The target is the KTSC domain-containing protein from Terrilactibacillus, and the sequence used may be a single domain of it.

Target sequence: MVMNYTTFNRALSELTSFDTIGYDRKTMQLKVLFFDGSTKIFTEVAEKIIYEFLLTDDKENYYQTTLRQFPTL

Starting nanobody, the first best design, numbered sequentially along the chain: QVQLVESGGGSVQAGGSLRLSCAASGSISSMQVVGWFRQAPGKEREGVAALIIPYGLTYYANSVKGRFTVSLDNAKNTVYLQMNSLKPEDTALYYCAAANGFIFNLLDEEEYDYWGQGTQVTVSA

Predicted starting complex, target first:
């Protein structure tokens, strides 16, 4: 099984702790790769939520207020 | 398999409007994303707009935000690009493209599976 990943432009995204995520639409799992080398896997993340994150002009706020609320492994 | 045909291109003065159409031979509503791309002479092709079909979400390049609008007419199996307040810099060959799977980079042409042949838009000063 291969999770697809993307990396954001740090200057444009204004993300402070990561720039790389992976998503698996079959399992609804979002993986976040933090700059300190740690990772988190959020579960029950519907595909629409991922698109909303991709589209927002304020990704740091969306991560802190929305993505962090999903259950973690 | 989907075949895409663009139409509605033409010549217009700066400040004018055009509406491009992207007609699909298969069901466009079964696609995940439809994107509009453009290529100006001597430049690389660039993403302009995208419509995420299941959710009705849209995304635009900064250069066209507020001026261009993408929409879907399911009954006509057609995606539109409404282009307002056109500038000479918008002169390009415009393509529609579609993807049937999830994609991260909505304006990255390499993410798209199906492509039209393009329609020319020319904006004179």
């Amino acid at each position: 099984m291969v999770m697809n990943y993307t990396t954001f432009n740090r200057a444009l995204s204004e993300l402070t702790s990561f720039d790389t995520i992976g998503y698996d639409r079959k399992t609804m799992q979002l993986k976040v790769l933090f700059f300190d080398g740690s990772t988190k896997i959020f579960t029950e993340v519907a595909e629409k939520i991922i698109y909303e994150f991709l589209l927002t002009d304020d990704k740091e706020n969306y991560y802190q207020t929305t993505l962090r609320q999903f259950p973690t492994l | 398999q989907v075949q895409l045909v663009e139409s509605g291109g033409g010549s217009v003065q700066a400040g004018g409007s055009l509406r491009l159409s992207c007609a699909a031979s298969g069901s466009i509503s079964s696609m995940q994303v439809v994107g509009w791309f453009r290529q100006a002479p001597g430049k690389e092709r660039e993403g302009v707009a995208a419509l995420i079909i299941p959710y009705g979400l849209t995304y635009y390049a900064n250069s066209v935000k507020g001026r261009f609008t993408v929409s879907l007419d399911n009954a006509k199996n057609t995606v539109y690009l409404q282009m307002n307040s056109l500038k000479p810099e918008d002169t390009a060959l415009y393509y529609c493209a579609a993807a049937n799977g999830f994609i991260f980079n909505l304006l990255d042409e390499e993410e798209y599976d199906y492509w039209g042949q393009g329609t020319q838009v020319t904006v004179s000063a």

The structures below, and the direction of every change in binding, are computational predictions that no measurement has confirmed.

## Step 1: Y55F with F102W

The first step makes two swaps in the nanobody, Y55F in CDR2 and F102W in CDR3. Together they are predicted to be destabilizing for binding, and the starting design is kept. In that design, the binder's Tyr55 hydrogen-bonds to the target's Glu47 and packs against Glu47, Lys48 and Tyr51 on the helical face. Phe102 sits among the target's Tyr23, Arg25, Glu47, Ile50 and Tyr51. Neither new side chain is placed reliably in the model, so its contacts cannot be described. Phenylalanine lacks the hydroxyl of tyrosine and tryptophan is bulkier than phenylalanine; either change could plausibly contribute, but the paired result cannot divide the loss between them.

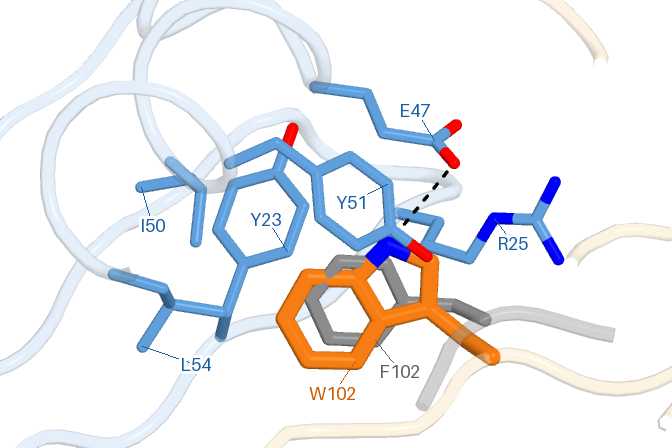
Close-up of F102W, with the old side chain in gray, the new one in orange and the target's Tyr23, Arg25, Glu47, Ile50, Tyr51 and Leu54 in blue. Only one of the repeated predictions is pictured each time, with dashes for its possible hydrogen bonds; some don't hold up in repeat predictions, and the text doesn't count them.

## Step 2: F102I

Here the binder's Phe102 alone becomes isoleucine. Binding to the target after F102I is predicted to be reduced, tentatively, so the best design so far does not change. The original phenylalanine lies in CDR3 between two parts of the target: the strand and loop residues Tyr23 and Arg25, and the helical residues Glu47, Ile50 and Tyr51. Isoleucine is also hydrophobic, but the model gives it no dependable position. The likely reason for the loss is the missing aromatic ring, whose flat surface suits a site lined by tyrosines and an arginine.

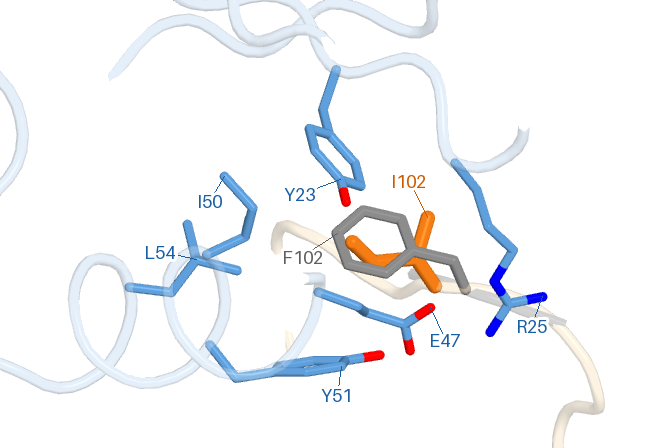
Close-up of F102I with the target's Tyr23, Arg25, Glu47, Ile50, Tyr51 and Leu54.

## Step 3: L57F

This step changes Leu57, in the binder's CDR2, to phenylalanine. For L57F the predicted affinity is at parity with the best design so far, which is retained. Leu57 packs against the target's Leu55, a greasy contact at one end of the helical surface. Phenylalanine keeps that contact and also reaches Lys48, Tyr51 and Glu52. The wider footprint brings no predicted benefit. One plausible reading is that the added contacts, partly with charged residues, are worth little to a hydrophobic ring.

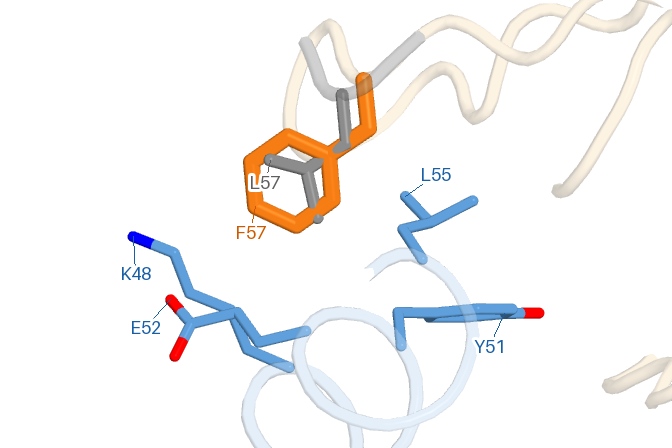
Close-up of L57F with the target's Lys48, Tyr51, Glu52 and Leu55.

## Step 4: F104T

In this step the binder's Phe104, in CDR3, becomes threonine. The swap is predicted to be destabilizing for binding, and the best design so far stands. Phe104 fills a largely hydrophobic site formed by Asn4, Tyr5, Thr6, Ile21 and Tyr23 on the target's strands and Leu54 on a helix. Threonine keeps only the packing against Leu54 and adds a hydrogen bond to Thr6. Nearby, the binder's Phe102 gains Asn4 but loses Ile50, while the backbone of Ile103 forms a hydrogen bond to Tyr51. These polar gains probably do not repay the hydrophobic surface given up by the smaller side chain.

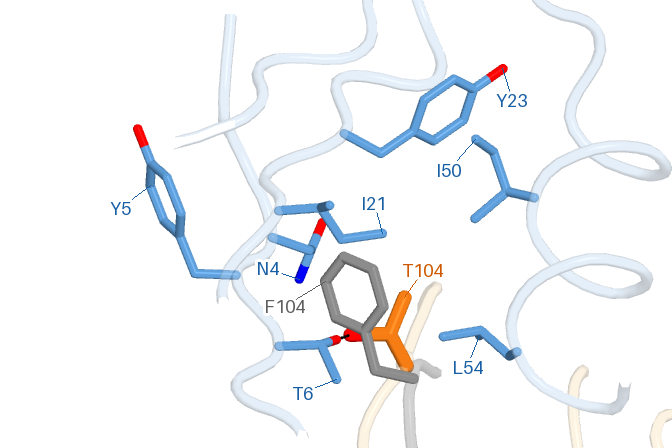
Close-up of F104T with the target's Asn4, Tyr5, Thr6, Ile21, Tyr23, Ile50 and Leu54.

## Step 5: F102V

The binder's Phe102 is now swapped for valine. Binding to the target after F102V is predicted to be reduced, tentatively, and the phenylalanine is carried forward. That residue bridges the target's Tyr23 and Arg25 on one side and Glu47, Ile50 and Tyr51 on the other. Valine is smaller and has no ring, and its modelled position is too uncertain for its contacts to be read. The loss is consistent with a side chain too small to cover the same area.

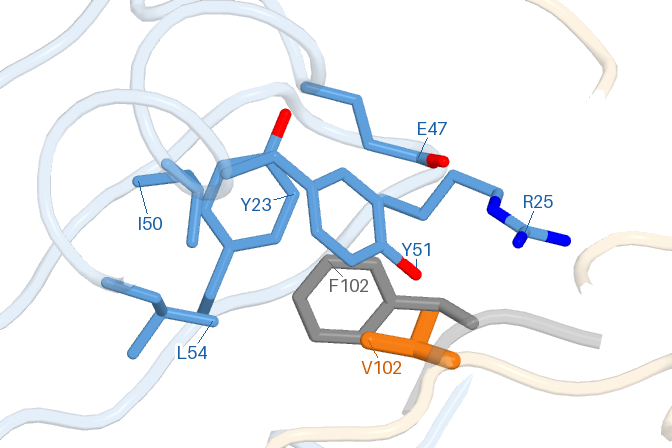
Close-up of F102V with the target's Tyr23, Arg25, Glu47, Ile50, Tyr51 and Leu54.

## Step 6: I52V

The next swap trims the binder's Ile52, in CDR2, to valine. I52V gives predicted affinity parity, and the best design so far is left as it is. Ile52 packs against the target's Tyr51, and valine does the same. Elsewhere, Leu106 in the binder's CDR3 picks up a contact with the target's Leu55. The two side chains are both branched and hydrophobic and differ little in size, which probably explains why the swap makes so little difference.

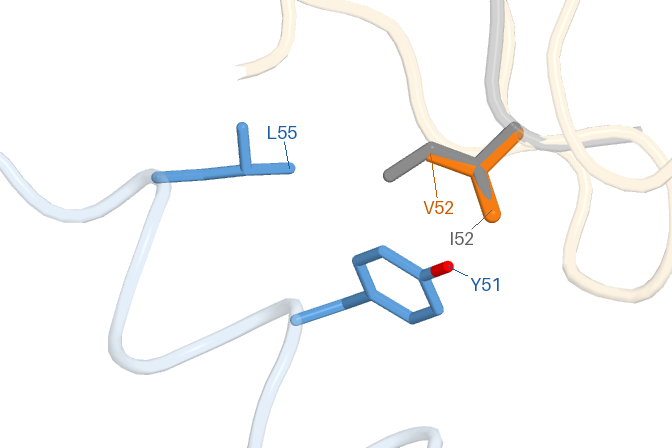
Close-up of I52V with the target's Tyr51 and Leu55.

## Step 7: F102L

Leucine now replaces the binder's Phe102. The swap is predicted to be destabilizing for binding, so the best design so far remains in place. Leucine still packs against the target's Arg25, Glu47 and Tyr51, but the contacts with Tyr23 and Ile50 disappear. Around it, the binder's Phe104 loses Ile21, Leu106 gains Leu55, and the backbone of Ile103 hydrogen-bonds to Tyr51. The new contacts evidently do not offset the loss in the prediction. As a flexible aliphatic chain, leucine probably cannot replace the broad face of an aromatic ring.

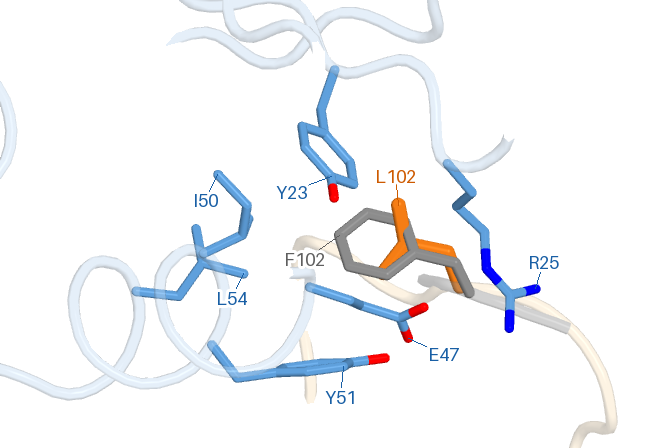
Close-up of F102L with the target's Tyr23, Arg25, Glu47, Ile50, Tyr51 and Leu54.

## Step 8: I103M

This step turns to the neighbouring CDR3 residue of the binder, changing Ile103 to methionine. Binding to the target after I103M is predicted to be improved, tentatively, and the swap is carried forward: the best design so far now has Met103. Ile103 lies at the margin of the interface, only loosely near the target's Tyr51 and Leu54, and methionine has the same slight association with both. The contacts therefore do not explain the gain. Methionine is longer and more flexible than isoleucine, but nothing in the model shows how that would help.

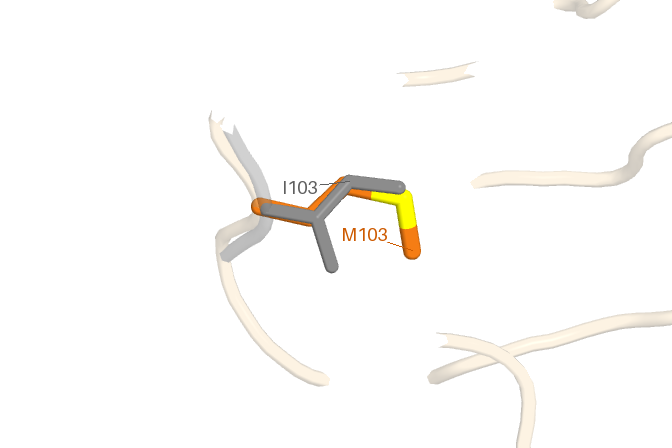
Close-up of I103M, in which no target residue is close enough to be drawn.

## Step 9: F102M

With Met103 in place, the binder's Phe102 is also changed to methionine. For F102M the predicted affinity shows a loss, and Phe102 is retained. In this case the contacts look intact: methionine packs against the same target residues as phenylalanine, namely Tyr23, Arg25, Glu47, Ile50 and Tyr51. The backbone of Met103 even adds a hydrogen bond to Tyr51. A list of neighbours does not show how well a side chain fits them, and the absence of an aromatic ring is the likeliest reason for the weaker prediction.

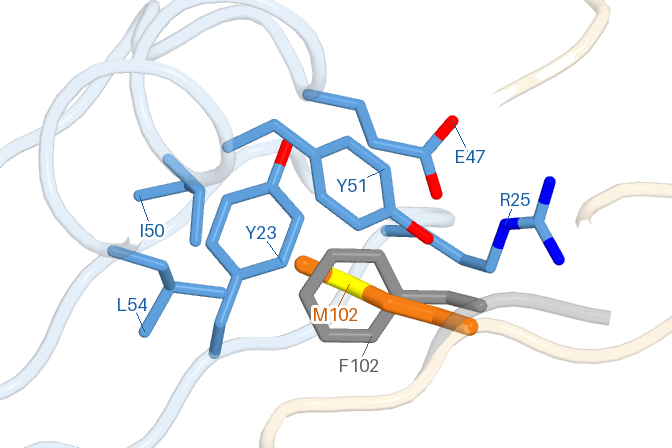
Close-up of F102M with the target's Tyr23, Arg25, Glu47, Ile50, Tyr51 and Leu54.

## Step 10: I52F with L57Y

Two CDR2 residues of the binder change together, Ile52 to phenylalanine and Leu57 to tyrosine. The pair is predicted to be strongly destabilizing for binding, and the best design so far is unchanged. Before the swaps, Ile52 packs against the target's Tyr51 and Leu57 against its Leu55. Afterwards neither aromatic side chain has a trustworthy position. Two larger side chains placed close together may crowd this part of the interface. L57F alone is predicted to be neutral, so a ring at position 57 is not always harmful, but the share of each swap here remains unknown.

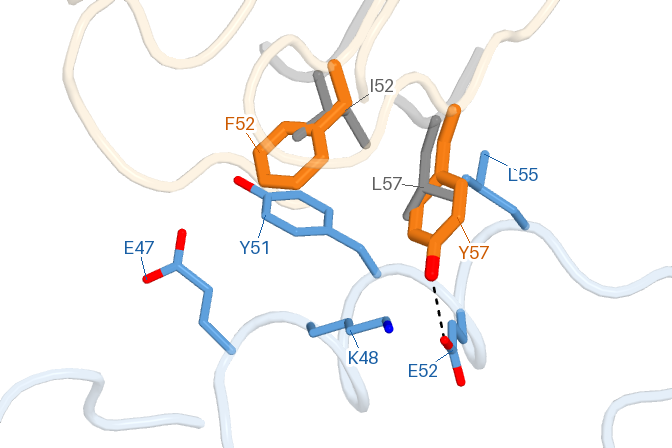
Close-up of L57Y and I52F with the target's Glu47, Lys48, Tyr51, Glu52 and Leu55.

## Step 11: Y55D with M103H

This step pairs Y55D in the binder's CDR2 with M103H in its CDR3. Binding to the target after both swaps is predicted to be greatly reduced, and both are dropped. Tyr55 had been hydrogen-bonded to the target's Glu47 and packed against Glu47, Lys48 and Tyr51, while Met103 was only marginally near Tyr51 and Leu54. The model settles neither replacement. Aspartate brings a negative charge close to the negatively charged Glu47, a plausible source of repulsion, although the contribution of histidine cannot be separated from it.

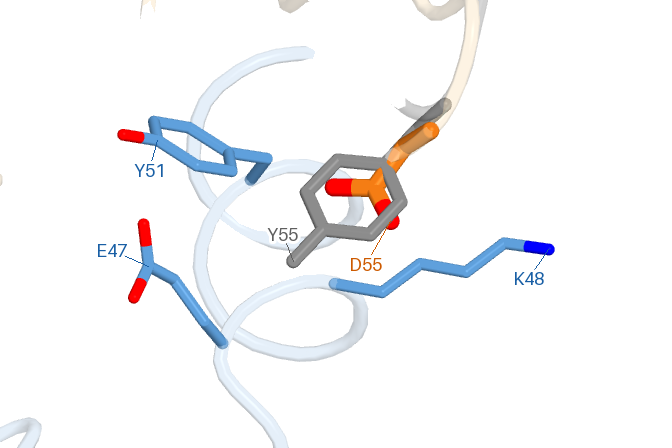
Close-up of Y55D with the target's Glu47, Lys48 and Tyr51.

## Step 12: Y55I

The binder's Tyr55 is now changed on its own, to isoleucine. Y55I gives a large predicted affinity loss, and Tyr55 stays in the best design so far. This single swap shows that the prediction depends on position 55 itself. Tyrosine offers both a ring that packs against Glu47, Lys48 and Tyr51 of the target and a hydroxyl group able to hydrogen-bond with Glu47. Isoleucine has neither, and its placement is not reliable. Losing both features at once probably accounts for the size of the drop.

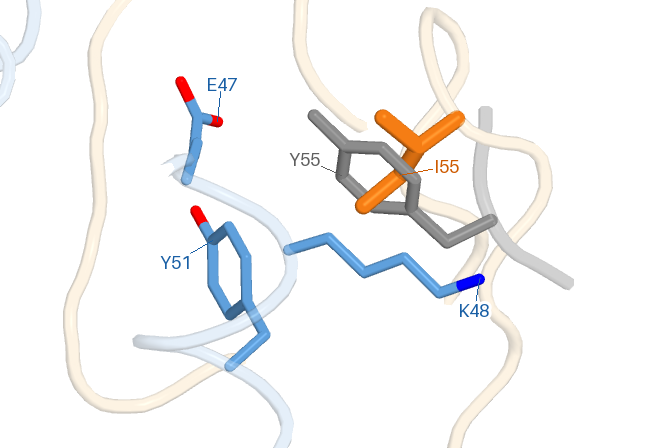
Close-up of Y55I with the target's Glu47, Lys48 and Tyr51.

## Step 13: I52M

Here the binder's Ile52 becomes methionine. The swap is predicted to be destabilizing for binding, and isoleucine is kept. Methionine holds the contact with the target's Tyr51 and extends to Leu55. Other binder residues gain as well: Leu57 packs against Tyr51, and the backbones of Asn100 and Met103 hydrogen-bond to Arg25 and Tyr51 respectively. Against this, the binder's Gln32 loses its hydrogen bond to Tyr51. The longer, more flexible methionine may disturb an arrangement that the compact isoleucine and valine leave in place.

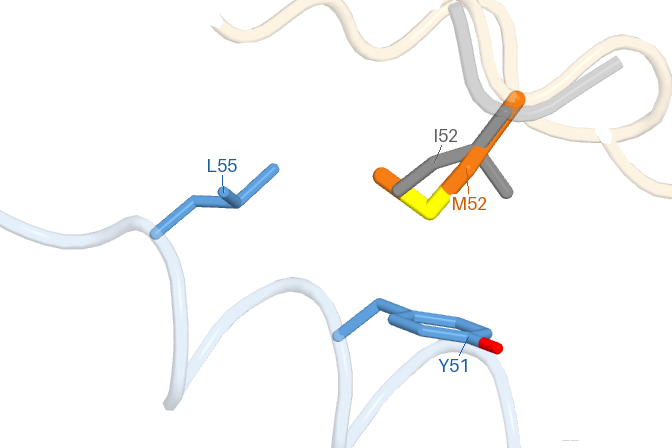
Close-up of I52M with the target's Tyr51 and Leu55.

## Step 14: F104D

The binder's Phe104 is replaced by aspartate. Binding to the target after F104D is predicted to be greatly reduced, and the best design so far keeps its phenylalanine. Phe104 packs against the target's Asn4, Tyr5, Thr6, Ile21, Tyr23 and Leu54. Aspartate is small and charged, and no clear position emerges for it. Placing a charge in a mostly hydrophobic site is expected to be costly, which fits a heavier predicted loss than that of the uncharged threonine.

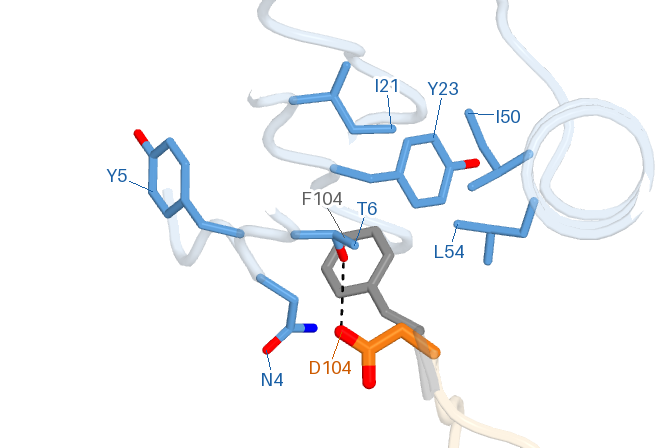
Close-up of F104D with the target's Asn4, Tyr5, Thr6, Ile21, Tyr23, Ile50 and Leu54.

## Step 15: L57G

Glycine now takes the place of the binder's Leu57. L57G brings a large predicted affinity loss, so leucine remains. Leu57 makes a single packing contact, with the target's Leu55. Glycine has no side chain with which to replace it, and the model is unsure of the local placement. The lost hydrophobic contact is a likely cause, and the extra backbone freedom that glycine allows may add to it. By comparison, phenylalanine at this position keeps the contact with Leu55 and is predicted to be neutral.

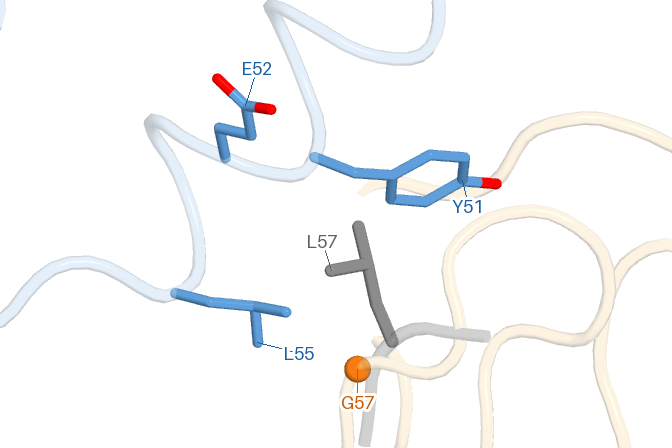
Close-up of L57G with the target's Tyr51, Glu52 and Leu55.

## Step 16: Y59T

This step shortens the binder's Tyr59, at the end of CDR2, to threonine. The swap is predicted to be stabilizing for binding, and it joins I103M in the best design so far. Tyr59 packs against the target's Leu55, and threonine preserves that contact despite its smaller size. The binder's Leu106 now packs against Leu55 too. A smaller residue at position 59 may leave room for this second hydrophobic partner, although the same Leu106 contact also appears in steps without any predicted gain.

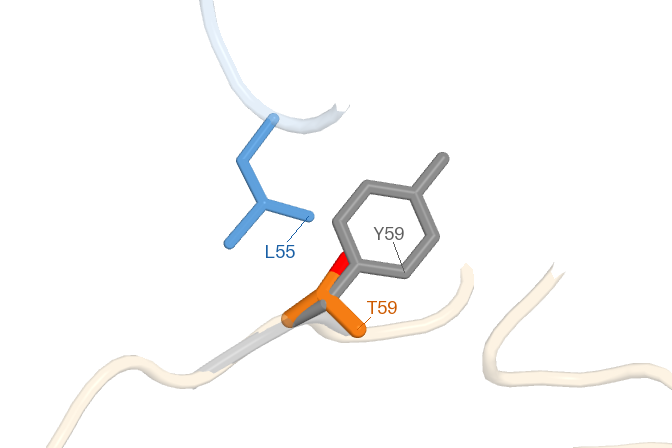
Close-up of Y59T with the target's Leu55.

## Step 17: N100D with N105R

Two CDR3 asparagines of the binder change together, Asn100 to aspartate and Asn105 to arginine. Binding to the target after the pair is predicted to be improved, tentatively, and both swaps are carried forward. Asn100 had lain loosely near the target's Arg25, but Asp100 has no lasting contact. Asn105 had none, and Arg105 comes only marginally close to Thr6. Such faint contacts do not explain the gain. The swaps introduce opposite charges, but their separate effects are untested.

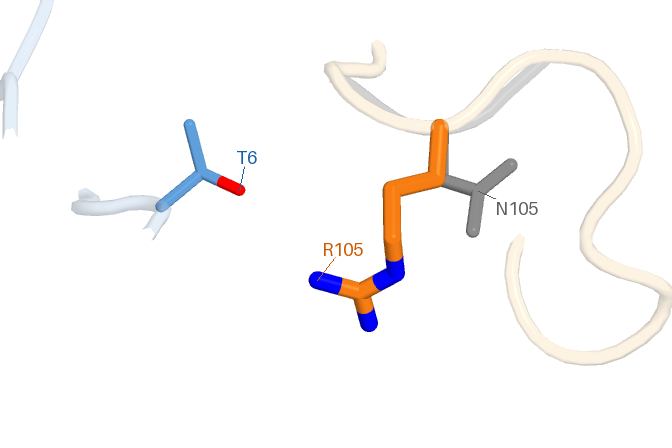
Close-up of N105R with the target's Thr6.

## The final design

The best design overall is the one reached after step 17. It combines I103M, Y59T, N100D and N105R, and its binding is predicted to be far better than that of the starting nanobody.

Final nanobody sequence: QVQLVESGGGSVQAGGSLRLSCAASGSISSMQVVGWFRQAPGKEREGVAALIIPYGLTTYANSVKGRFTVSLDNAKNTVYLQMNSLKPEDTALYYCAAADGFMFRLLDEEEYDYWGQGTQVTVSA

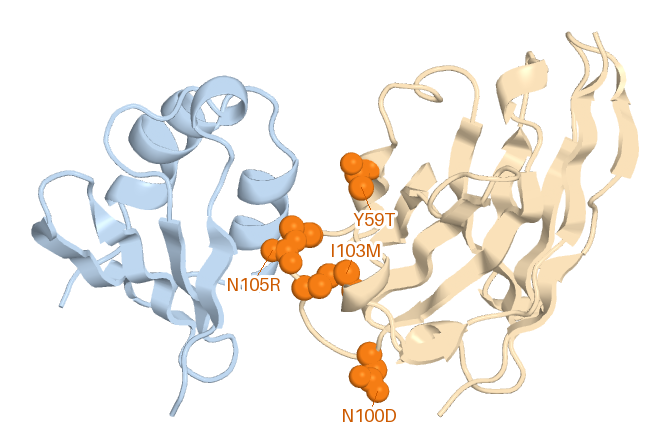
The whole final complex, with the target in pale blue, the binder in pale orange and the side chains that differ from the start as orange spheres.

## What this target wants from a binder

The predictions favor a binder that holds the target's helical surface with CDR2 and reaches across to its strands with CDR3. Position 102 calls for phenylalanine: each aliphatic replacement is predicted to be worse, even methionine with the same neighbours, while tryptophan was tried only alongside Y55F. Position 104 needs a large hydrophobic side chain for the site around Tyr5, Ile21, Tyr23 and Leu54; threonine weakens the prediction and aspartate weakens it more.

Position 55 favors tyrosine, which combines packing with a hydrogen bond to Glu47. Isoleucine is clearly unfavorable there; phenylalanine and aspartate also appear in losing combinations, but were not tested alone. Position 52 suits a compact, branched hydrophobic residue, isoleucine or valine, rather than methionine. Position 57 needs a hydrophobic side chain against Leu55, with leucine and phenylalanine about equal and glycine to be avoided. Larger side chains at 52 and 57 together are also best avoided.

At the edges, threonine at 59 and methionine at 103 are favored, as are aspartate at 100 and arginine at 105 as a pair, though contacts explain little of the benefit at 100, 103 and 105. Added contacts are therefore a poor guide by themselves: several swaps gain packing or backbone hydrogen bonds and are still predicted to bind no better, or worse. The predictions favor keeping the central aromatic residues and making changes around them.